# Mutating an antibody Fv against a Roseobacteraceae curlin

A surface built mostly of β-strands offers few obvious pockets. At this site on a curlin from Roseobacteraceae, greasy side chains lay among small polar residues and acids, so an antibody had to cover the former while repaying the latter for the water they lost.

Target sequence: MKFFLSTIAITALTAGTALAGNVSIVDQLGLGNAQGTFQGGDGNLSLTGQVGIANGSLTIQDGFGNTSGTAQIGVGNMSVTDQWGTGNVAGTLQVGTNGHYSETNQAGHGNVSLTVQSDAYTPAHP

Starting Fv: VH: EVQLQQSGAELVKPGSSVKISCKTSGDALTRRLKNWVKQSHGKSLEWIGNIHPYDDFTRYNQKFKGKATLTVDKSSSTAYIQLNSLTSEDSAVYYCARFPPNNVTNYEDRRSYWGQGTTLTVSS VL: DIVMTQSPASLSASVGDTVTITCRASEFIDNYLTWYQQKQGGSPQLLVYAASNLADAVPSRFSGSGSGTQFSLKINRLQPEDFGTYYCQHRDSAILAFGGGTKLEIK

Predicted structure:
């Protein structure tokens, strides 16, 4: 399966510069990383950084003044962030090769979420 | 009221294909991952995969790669699973579902969102 | 892939008993674990999310606990309507998995 990497990234950047001030900044380094950013409304900010292999990110912002920051470092990490409303803030950091998953859905005003996932510990002891 | 409504039971021949639909009613589920689950008679649940309506991006359980194809029609809020090269081992109840996100932040995430199930019978 | 090991596979108990079902993840999953109940002839229903939080309309006799790799679902004062099968599921990886299920038979 392939992502529509370049089309999604270009659309988000163009929309942010041409209209009422939605901004999407995407930085991708590595192989097969994919992201999509969909912004409706005004004053929304999306920052996405992907370093590694096959990381996937989807950000949807619908409303006013919503902020999302997503950083994925490693292999197979997946993030979905959906903000519907005003002034919502979401930060997501995924580090590792175990393919972490995050889904954050904010609806309303002034909601704040921070998610951090890492491979720091293997707790299972047979 | 929010619901996932699946298409009806299917009786099909081995080697054929079938397409099961899952229609979302209600705004809360329109922009959410749709998951598909198989349950063989009297057996445990098996996750098949998921798809997001805003992205043609899918994830599959390795066991079901090549067997299942997930699609979505965003304009009708309908997700689909197509099952190919059917055998008797594919006879099961198939569910679509919205699972709770790992970061529950809103009221709708605290509720159960499963379709009613679609029984597939593959018989010679 | 993360494997979820659920025990016991089946359990018989009387109305009024307290029972505990366990679930173990093969990898650290923090608190990203859900519990579902499936009654005969029905679809699975959400009971517990994020390991310990009850879903809406779930009776307080249900409780979830655990983090990391070891999780439990406790049912106090069993009622006849609690008959069914219980599943755990992790929510930490892009490739999801259910536990094998625990069939609870009320005697």
């Amino acid at each position: 399966m392939k992502f529509f990497l370049s089309t999604i990234a270009i659309t988000a950047l163009t929309a942010g510069t041409a209209l009422a001030g939605n901004v999407s900044i995407v930085d991708q380094l590595g192989l097969g990383n994919a992201q999509g950013t969909f912004q409706g409304g005004d004053g929304n900010l999306s920052l996405t950084g992907q370093v590694g292999i096959a990381n996937g990110s989807l950000t949807i912002q619908d409303g006013f003044g919503n902020t999302s920051g997503t950083a994925q470092i490693g292999v197979g990490n997946m993030s979905v962030t959906d903000q519907w409303g005003t002034g919502n803030v979401a930060g997501t950091l995924q580090v590792g090769t175990n393919g972490h998953y995050s889904e954050t859905n904010q609806a309303g005003h002034g909601n704040v979420s921070l998610t951090v996932q890492s491979d720091a510990y293997t707790p299972a002891h047979p | 009221e929010v619901q996932l409504q699946q298409s009806g039971a299917e009786l099909v021949k081995p080697g054929s294909s079938v397409k099961i639909s899952c229609k979302t009613s209600g705004d809360a589920l329109t922009r959410r991952l749709k998951n598909w689950v198989k349950q063989s008679h009297g057996k445990s649940l098996e996750w098949i995969g998921n798809i997001h309506p805003y992205d043609d991006f899918t994830r599959y359980n390795q066991k079901f790669k090549g067997k299942a194809t997930l699609t979505v029609d965003k304009s009708s809020s309908t997700a689909y699973i197509q099952l190919n090269s059917l055998t008797s081992e594919d006879s099961a109840v198939y569910y679509c579902a919205r699972f709770p996100p790992n970061n529950v932040t809103n009221y709708e995430d605290r509720r159960s969102y499963w379709g009613q199930g679609t029984t597939l019978t593959v018989s010679s | 892939d993360i494997v979820m090991t659920q025990s016991p596979a089946s359990l018989s108990a009387s109305v009024g008993d307290t029972v505990t079902i366990t679930c173990r993840a093969s990898e650290f999953i923090d608190n990203y674990l859900t519990w579902y109940q499936q009654k005969q002839g029905g679809s699975p229903q959400l009971l517990v999310y994020a390991a310990s939080n009850l879903a809406d309309a779930v009776p307080s006799r249900f409780s979830g606990s655990g983090s990391g790799t070891q999780f439990s679902l406790k049912i106090n004062r069993l009622q006849p309507e609690d008959f069914g099968t219980y599943y755990c599921q992790h929510r930490d990886s892009a490739i999801l998995a259910f536990g094998g299920g625990t069939k609870l038979e009320i005697k």

Residues are numbered sequentially along each chain, not by an antibody convention. All structures and outcomes here were computed, and none was measured.

## Round 1: heavy-chain Y54N/F57L/N103G/T105D

Heavy-chain Y54N/F57L/N103G/T105D was predicted to diminish binding severely relative to the starting design. In CDR-H2, Y54 had covered target F38, L58 and I60, and F57 had rested on target M78. In CDR-H3, N103 had hydrogen-bonded along target S102–T104 and to T115, and T105 to the backbone of target N105. The variant could not be placed reliably, and no mutation could be singled out.

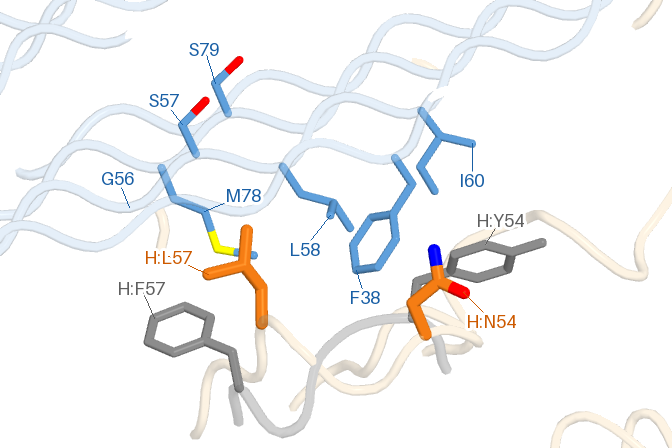
Heavy-chain Y54N/F57L near target F38, L58, I60 and M78, with old side chains gray, new ones orange and target residues blue. In every panel, a dashed line is a polar contact in that particular model; some don't hold up in repeat predictions, and the text doesn't count them.

## Round 2: light-chain Y32N/A94F

With light-chain Y32N/A94F, predicted binding was reduced. In CDR-L1, N32 lost the tyrosine's contact with target Q117. In CDR-L3, F94 only grazed target G76, N98 and G99, without alanine's backbone hydrogen bond to G99. Light-chain D92 also lost its backbone bond to target Y101, suggesting that the loop had shifted.

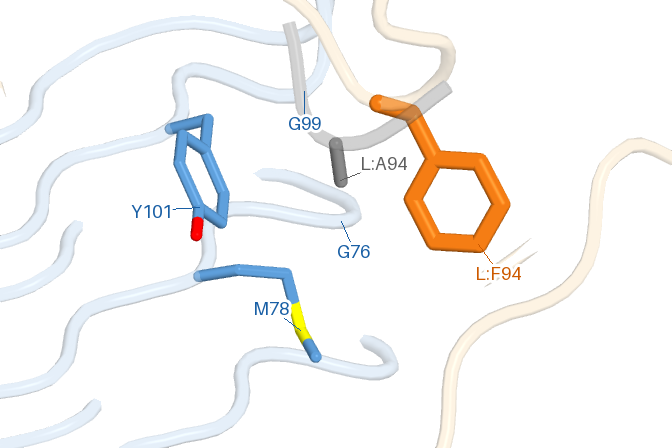
Light-chain A94F near target G76, M78, G99 and Y101.

## Round 3: heavy-chain Y54H/N102A

Heavy-chain Y54H/N102A was predicted to destabilize the complex greatly. Histidine offered a smaller, more polar ring to the target's hydrophobic patch, while alanine lacked the amide of N102, a residue that had hydrogen-bonded to the backbone of target Y101 and E103. Either loss could have mattered, but the model found no dependable binding arrangement.

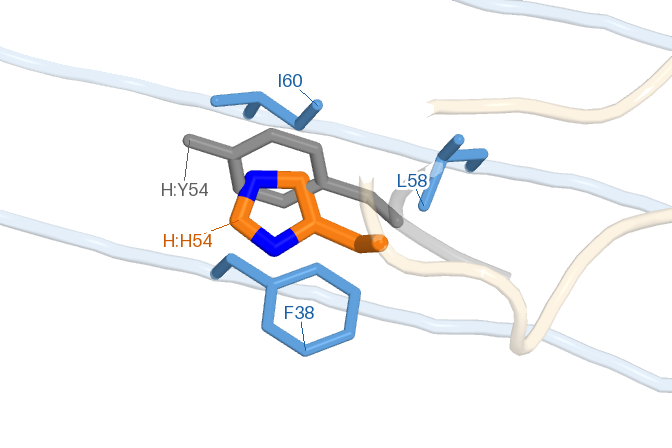
Heavy-chain Y54H near target F38, L58 and I60.

## Round 4: heavy-chain N103D and light-chain Y32D

Predicted affinity was lower with heavy-chain N103D and light-chain Y32D. D103 hydrogen-bonded to target S113 in place of asparagine's network, and D32 made no lasting contact. The salt bridge from light-chain R91 to target E103 also disappeared. Aspartate's side chain cannot donate hydrogen bonds as asparagine's can, and added negative charge may have suited this acidic surface poorly.

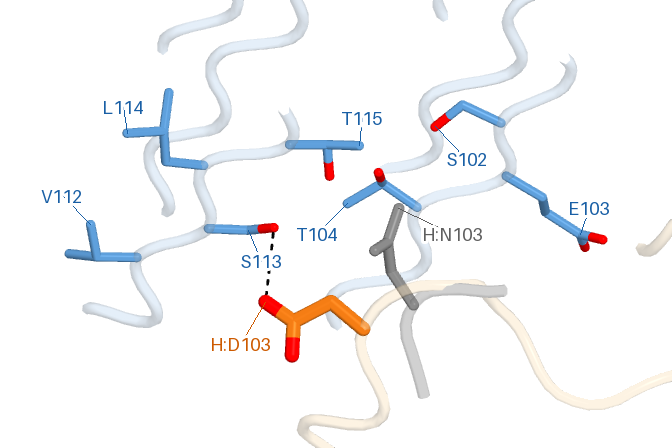
Heavy-chain N103D near target S102, E103, T104, S113 and T115.

## Round 5: heavy-chain R31L/Y54N

Heavy-chain R31L/Y54N was predicted to be very harmful. R31, in CDR-H1, had formed salt bridges with target D62 and D82, which leucine could not replace, and N54 removed the aromatic cover from the neighbouring hydrophobic patch. With no credible placement of the variant, the two effects could not be separated.

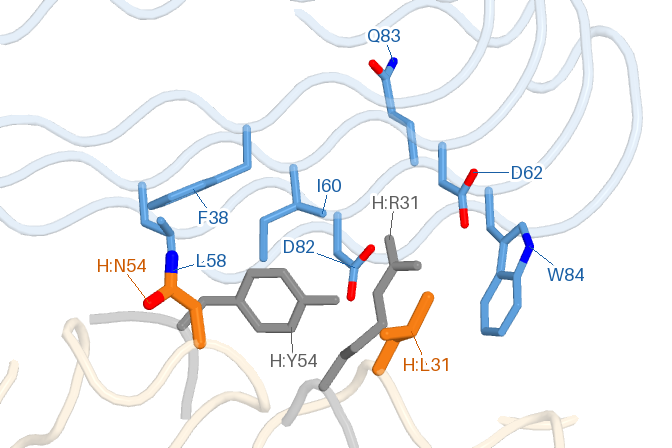
Heavy-chain R31L/Y54N near target D62, D82, F38, L58 and I60.

## Round 6: heavy-chain V104T/N106D

Heavy-chain V104T/N106D was predicted to boost binding, and the variant became the current lead. T104 brushed target N105, where valine had made no consistent contact. D106 lay against target A107, giving up asparagine's bond to the target N105 backbone.

Nearby, heavy-chain N102 and N103 gained backbone-to-backbone hydrogen bonds with target E103 and N105, respectively, although some other hydrogen bonds were lost. The benefit may have come from CDR-H3 lining up with the target like an additional β-strand.

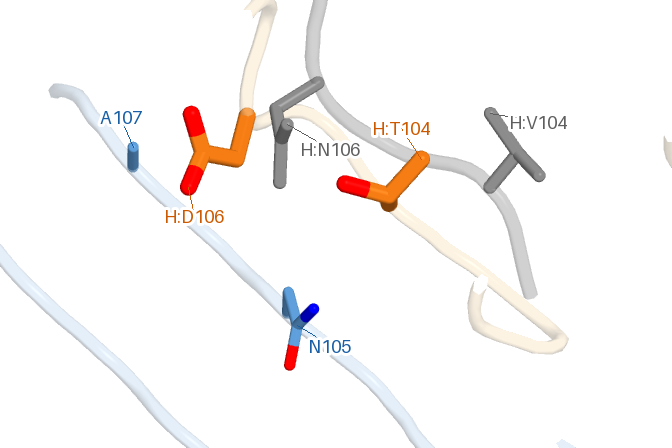
Heavy-chain V104T/N106D near target N105 and A107.

## Round 7: heavy-chain N50D/Y107A and light-chain R91N/D92Y

Predicted binding improved with heavy-chain N50D/Y107A and light-chain R91N/D92Y, and all were carried forward. Light-chain Y92 kept the backbone bond to target Y101 and lay against target H100 and Q117, supplying a broad face that aspartate lacked. Light-chain N91 surrendered the salt bridge to target E103, but heavy-chain R98 took it over.

Heavy-chain D50 only skimmed target Y101, and heavy-chain position 107 had no lasting contact before or after. The new ring was a plausible contributor, though never tested alone.

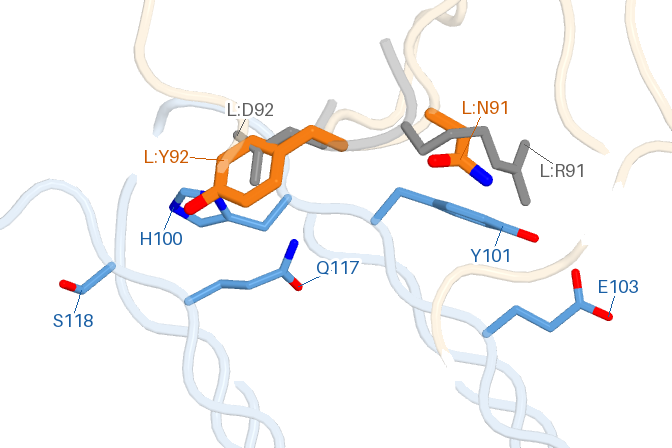
Light-chain R91N/D92Y near target H100, Y101, E103 and Q117.

## Round 8: heavy-chain D50N/T58I and light-chain A94I/I95P

Heavy-chain D50N/T58I with light-chain A94I/I95P was predicted to stabilize the complex, and this variant became the current lead. Light-chain I94 preserved the backbone bond to target G99 while reaching target M78 and Y101, as alanine had not. The restored heavy-chain N50 hydrogen-bonded to target Y101.

Heavy-chain L33 also gained contact with target M78, and light-chain L96 with target Y101, suggesting a better-filled hydrophobic cluster. Neither heavy-chain I58 nor light-chain P95 engaged the target, although proline might have stiffened CDR-L3.

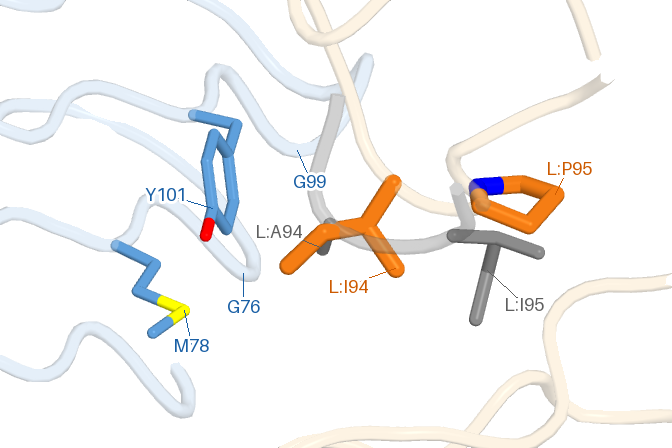
Light-chain A94I/I95P near target M78, G99 and Y101.

## Round 9: heavy-chain Y54L and light-chain N91R/I94F/L96F

Combining heavy-chain Y54L with light-chain N91R/I94F/L96F lowered predicted affinity. L54 still met target I60 but no longer F38, and R91 had only slight contact with target Y101. The phenylalanines kept their predecessors' partners without adding any. Heavy-chain N50 lost its bond to target Y101, perhaps because the bulkier side chains crowded that residue.

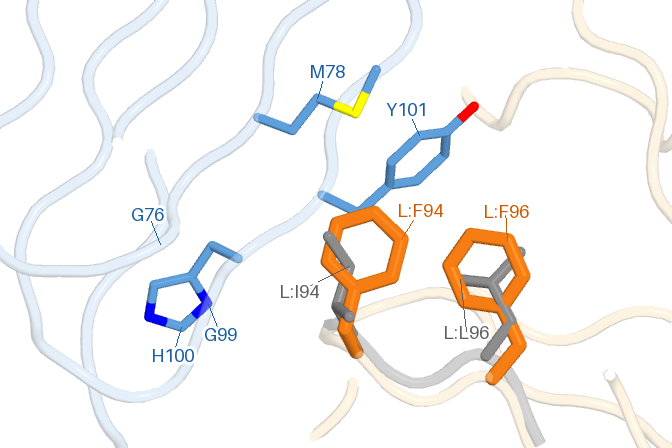
Light-chain I94F/L96F near target M78, G99 and Y101.

## Round 10: heavy-chain L33R/Y54H/F57Y and light-chain Y92F

Heavy-chain L33R/Y54H/F57Y plus light-chain Y92F was predicted to be harmful. R33 formed a salt bridge with target E103, but heavy-chain R98 lost its own, so the acid merely changed partners. H54 retained target F38 and I60.

Y57 shifted toward target A34, abandoning S57, L58, M78 and V80, possibly because its hydroxyl fitted poorly there. F92, lacking a hydroxyl, lost the bond to the backbone of target S118.

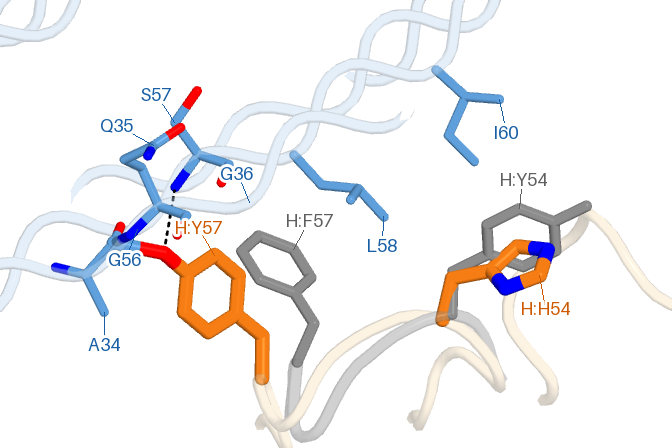
Heavy-chain Y54H/F57Y near target A34, G56, L58 and I60.

## Round 11: heavy-chain L33D/Y54N and light-chain Y32L/N91Y

Predicted binding fell sharply with heavy-chain L33D/Y54N and light-chain Y32L/N91Y. L33 had lain against target M78 and E103, where aspartate would risk both burial and charge repulsion. Ring contacts at heavy-chain 54 were again sacrificed. Light-chain Y32 had been peripheral, while N91 had adjoined target Y101. The variant's position was too uncertain to test any explanation.

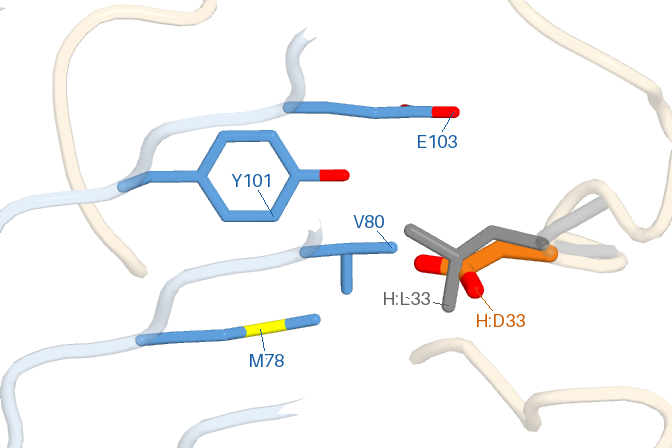
Heavy-chain L33D near target M78, V80 and E103, with the variant overlaid on the earlier design's pose.

## Round 12: heavy-chain P101L/D109L

Heavy-chain P101L/D109L was predicted to destabilize the complex substantially. L101 kept proline's contact with target E103 but not N105, and L109 replaced a hydrogen bond to target N105 with simple packing. Heavy-chain R98 lost its salt bridge, and heavy-chain N102 its backbone pairing, both with target E103. Despite new hydrogen bonds elsewhere, the original residues apparently held CDR-H3 in a more suitable shape.

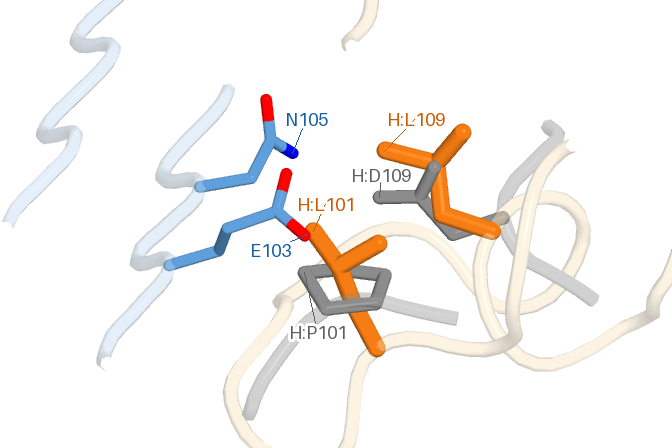
Heavy-chain P101L/D109L near target E103 and N105.

## Round 13: heavy-chain N50I/H52I/N103S and light-chain Y32S

Predicted affinity was far lower for heavy-chain N50I/H52I/N103S with light-chain Y32S. Isoleucine could not reproduce the N50 hydrogen bond to target Y101, and H52 had rested on target L58. Serine may have been too short to reach target T115 as N103 had, while Y32 had only skirted the target. No trustworthy complex emerged to distinguish these possibilities.

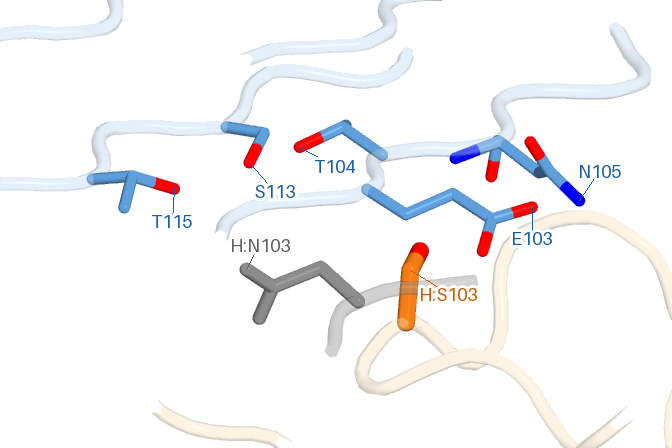
Heavy-chain N103S near target E103, T104, N105 and T115, with the variant superimposed on the earlier design's pose.

## Round 14: heavy-chain D55L/R59G/N102W/T104K

Heavy-chain D55L/R59G/N102W/T104K was predicted to diminish binding strongly. L55 added target L58 to its existing contact with F38, but G59 lost arginine's bonds to the backbone of target A54 and N77. W102 forfeited asparagine's bonds to target Y101 and E103, and K104 found no partner. Extra hydrophobic surface apparently could not compensate for the missing hydrogen bonds.

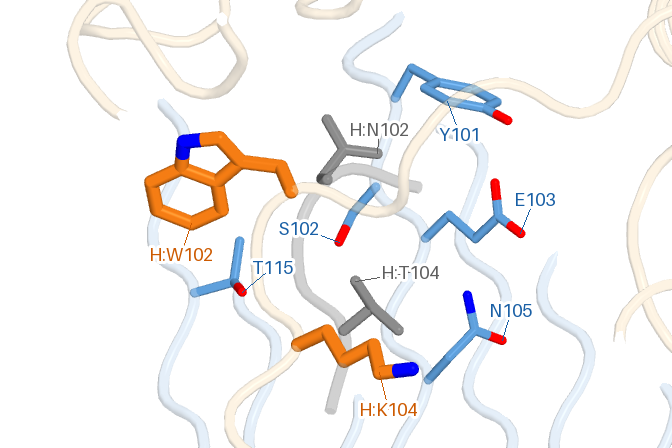
Heavy-chain N102W/T104K near target Y101, E103, N105 and T115.

## Round 15: heavy-chain F57V/T105I

With heavy-chain F57V/T105I, predicted binding was greatly reduced. F57 had spread across target G56, S57, L58, M78 and V80, a surface that valine scarcely reached. I105 kept the backbone pairing with target N105 and met target Q106, but lost threonine's bond to the target A107 backbone. Heavy-chain N103 also switched from target T115 to S113. Lost ring area and the missing hydroxyl could both have contributed.

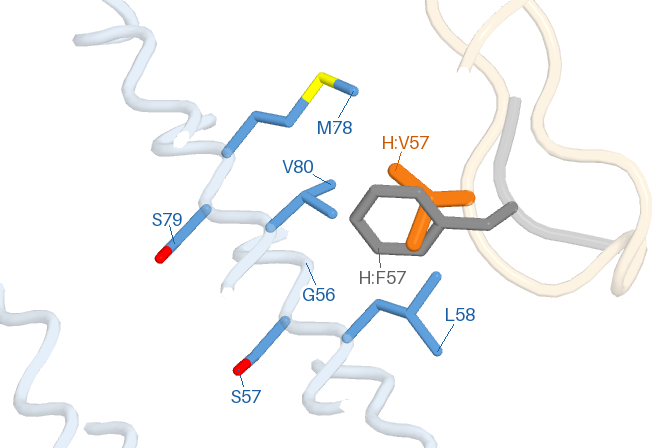
Heavy-chain F57V near target G56, S57, L58, M78 and V80.

## Round 16: light-chain N91R/I94A

Light-chain N91R/I94A, which restored the starting residues at both positions, was predicted to be harmful. R91 regained its salt bridge to target E103 in place of contact with Y101. A94 kept the backbone bond to target G99 but no longer reached M78 or Y101. This suggested that packing here was worth more than another partner for the acid.

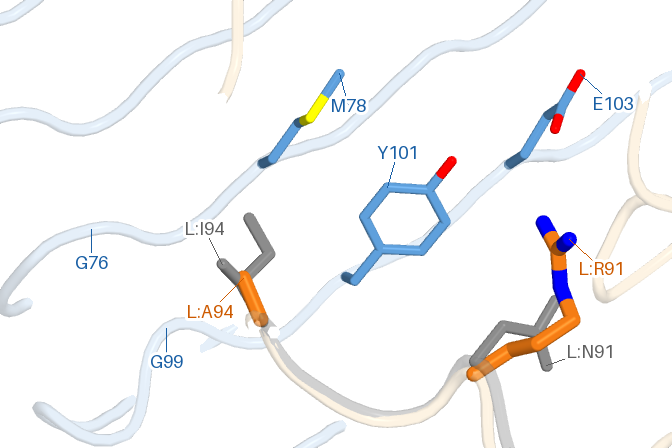
Light-chain N91R/I94A near target M78, G99, Y101 and E103.

## The final design

The round 8 variant was the best overall, with predicted binding far better than at the start and a confidently modelled interface. It carried heavy-chain T58I/V104T/N106D/Y107A and light-chain R91N/D92Y/A94I/I95P.

Final Fv: VH: EVQLQQSGAELVKPGSSVKISCKTSGDALTRRLKNWVKQSHGKSLEWIGNIHPYDDFIRYNQKFKGKATLTVDKSSSTAYIQLNSLTSEDSAVYYCARFPPNNTTDAEDRRSYWGQGTTLTVSS VL: DIVMTQSPASLSASVGDTVTITCRASEFIDNYLTWYQQKQGGSPQLLVYAASNLADAVPSRFSGSGSGTQFSLKINRLQPEDFGTYYCQHNYSIPLAFGGGTKLEIK

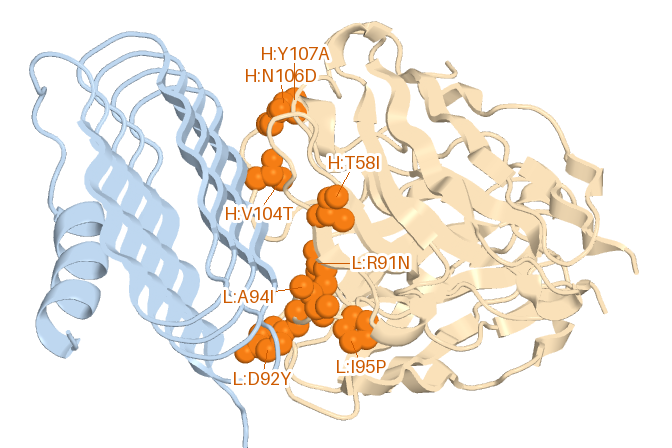
The whole final complex, with the target pale blue, the binder pale orange and side chains that differ from the start as orange spheres.

## What this target wants from a binder

Because mutations came in groups, individual preferences remained inferences. The predictions favored aromatic cover for the hydrophobic patches: heavy-chain Y54 over target F38 and I60, and heavy-chain F57 over target L58, M78 and V80. Around target M78 and Y101, they favored medium-sized aliphatic residues at heavy-chain 33 and light-chain 94 and 96, with heavy-chain N50 supplying a hydrogen bond. Light-chain Y92 provided both a ring and a hydroxyl near target H100, Q117 and S118.

Along target Y101–A107, the predictions favored a CDR-H3 able to pair with the backbone, with proline at heavy-chain 101, asparagines at 102 and 103, threonine at 105 and aspartate at 109. Heavy-chain arginines served the remaining polar groups: R31 and R32 at the target D62/D82 acids, R98 at target E103 and R59 at the backbone of target A54 and N77.

The changes to avoid, by these predictions, were shrinking the CDR-H2 rings or making them more polar, replacing CDR-H3's hydrogen-bonding residues with greasy ones, placing acids close to target E103 and trading good packing for another salt bridge.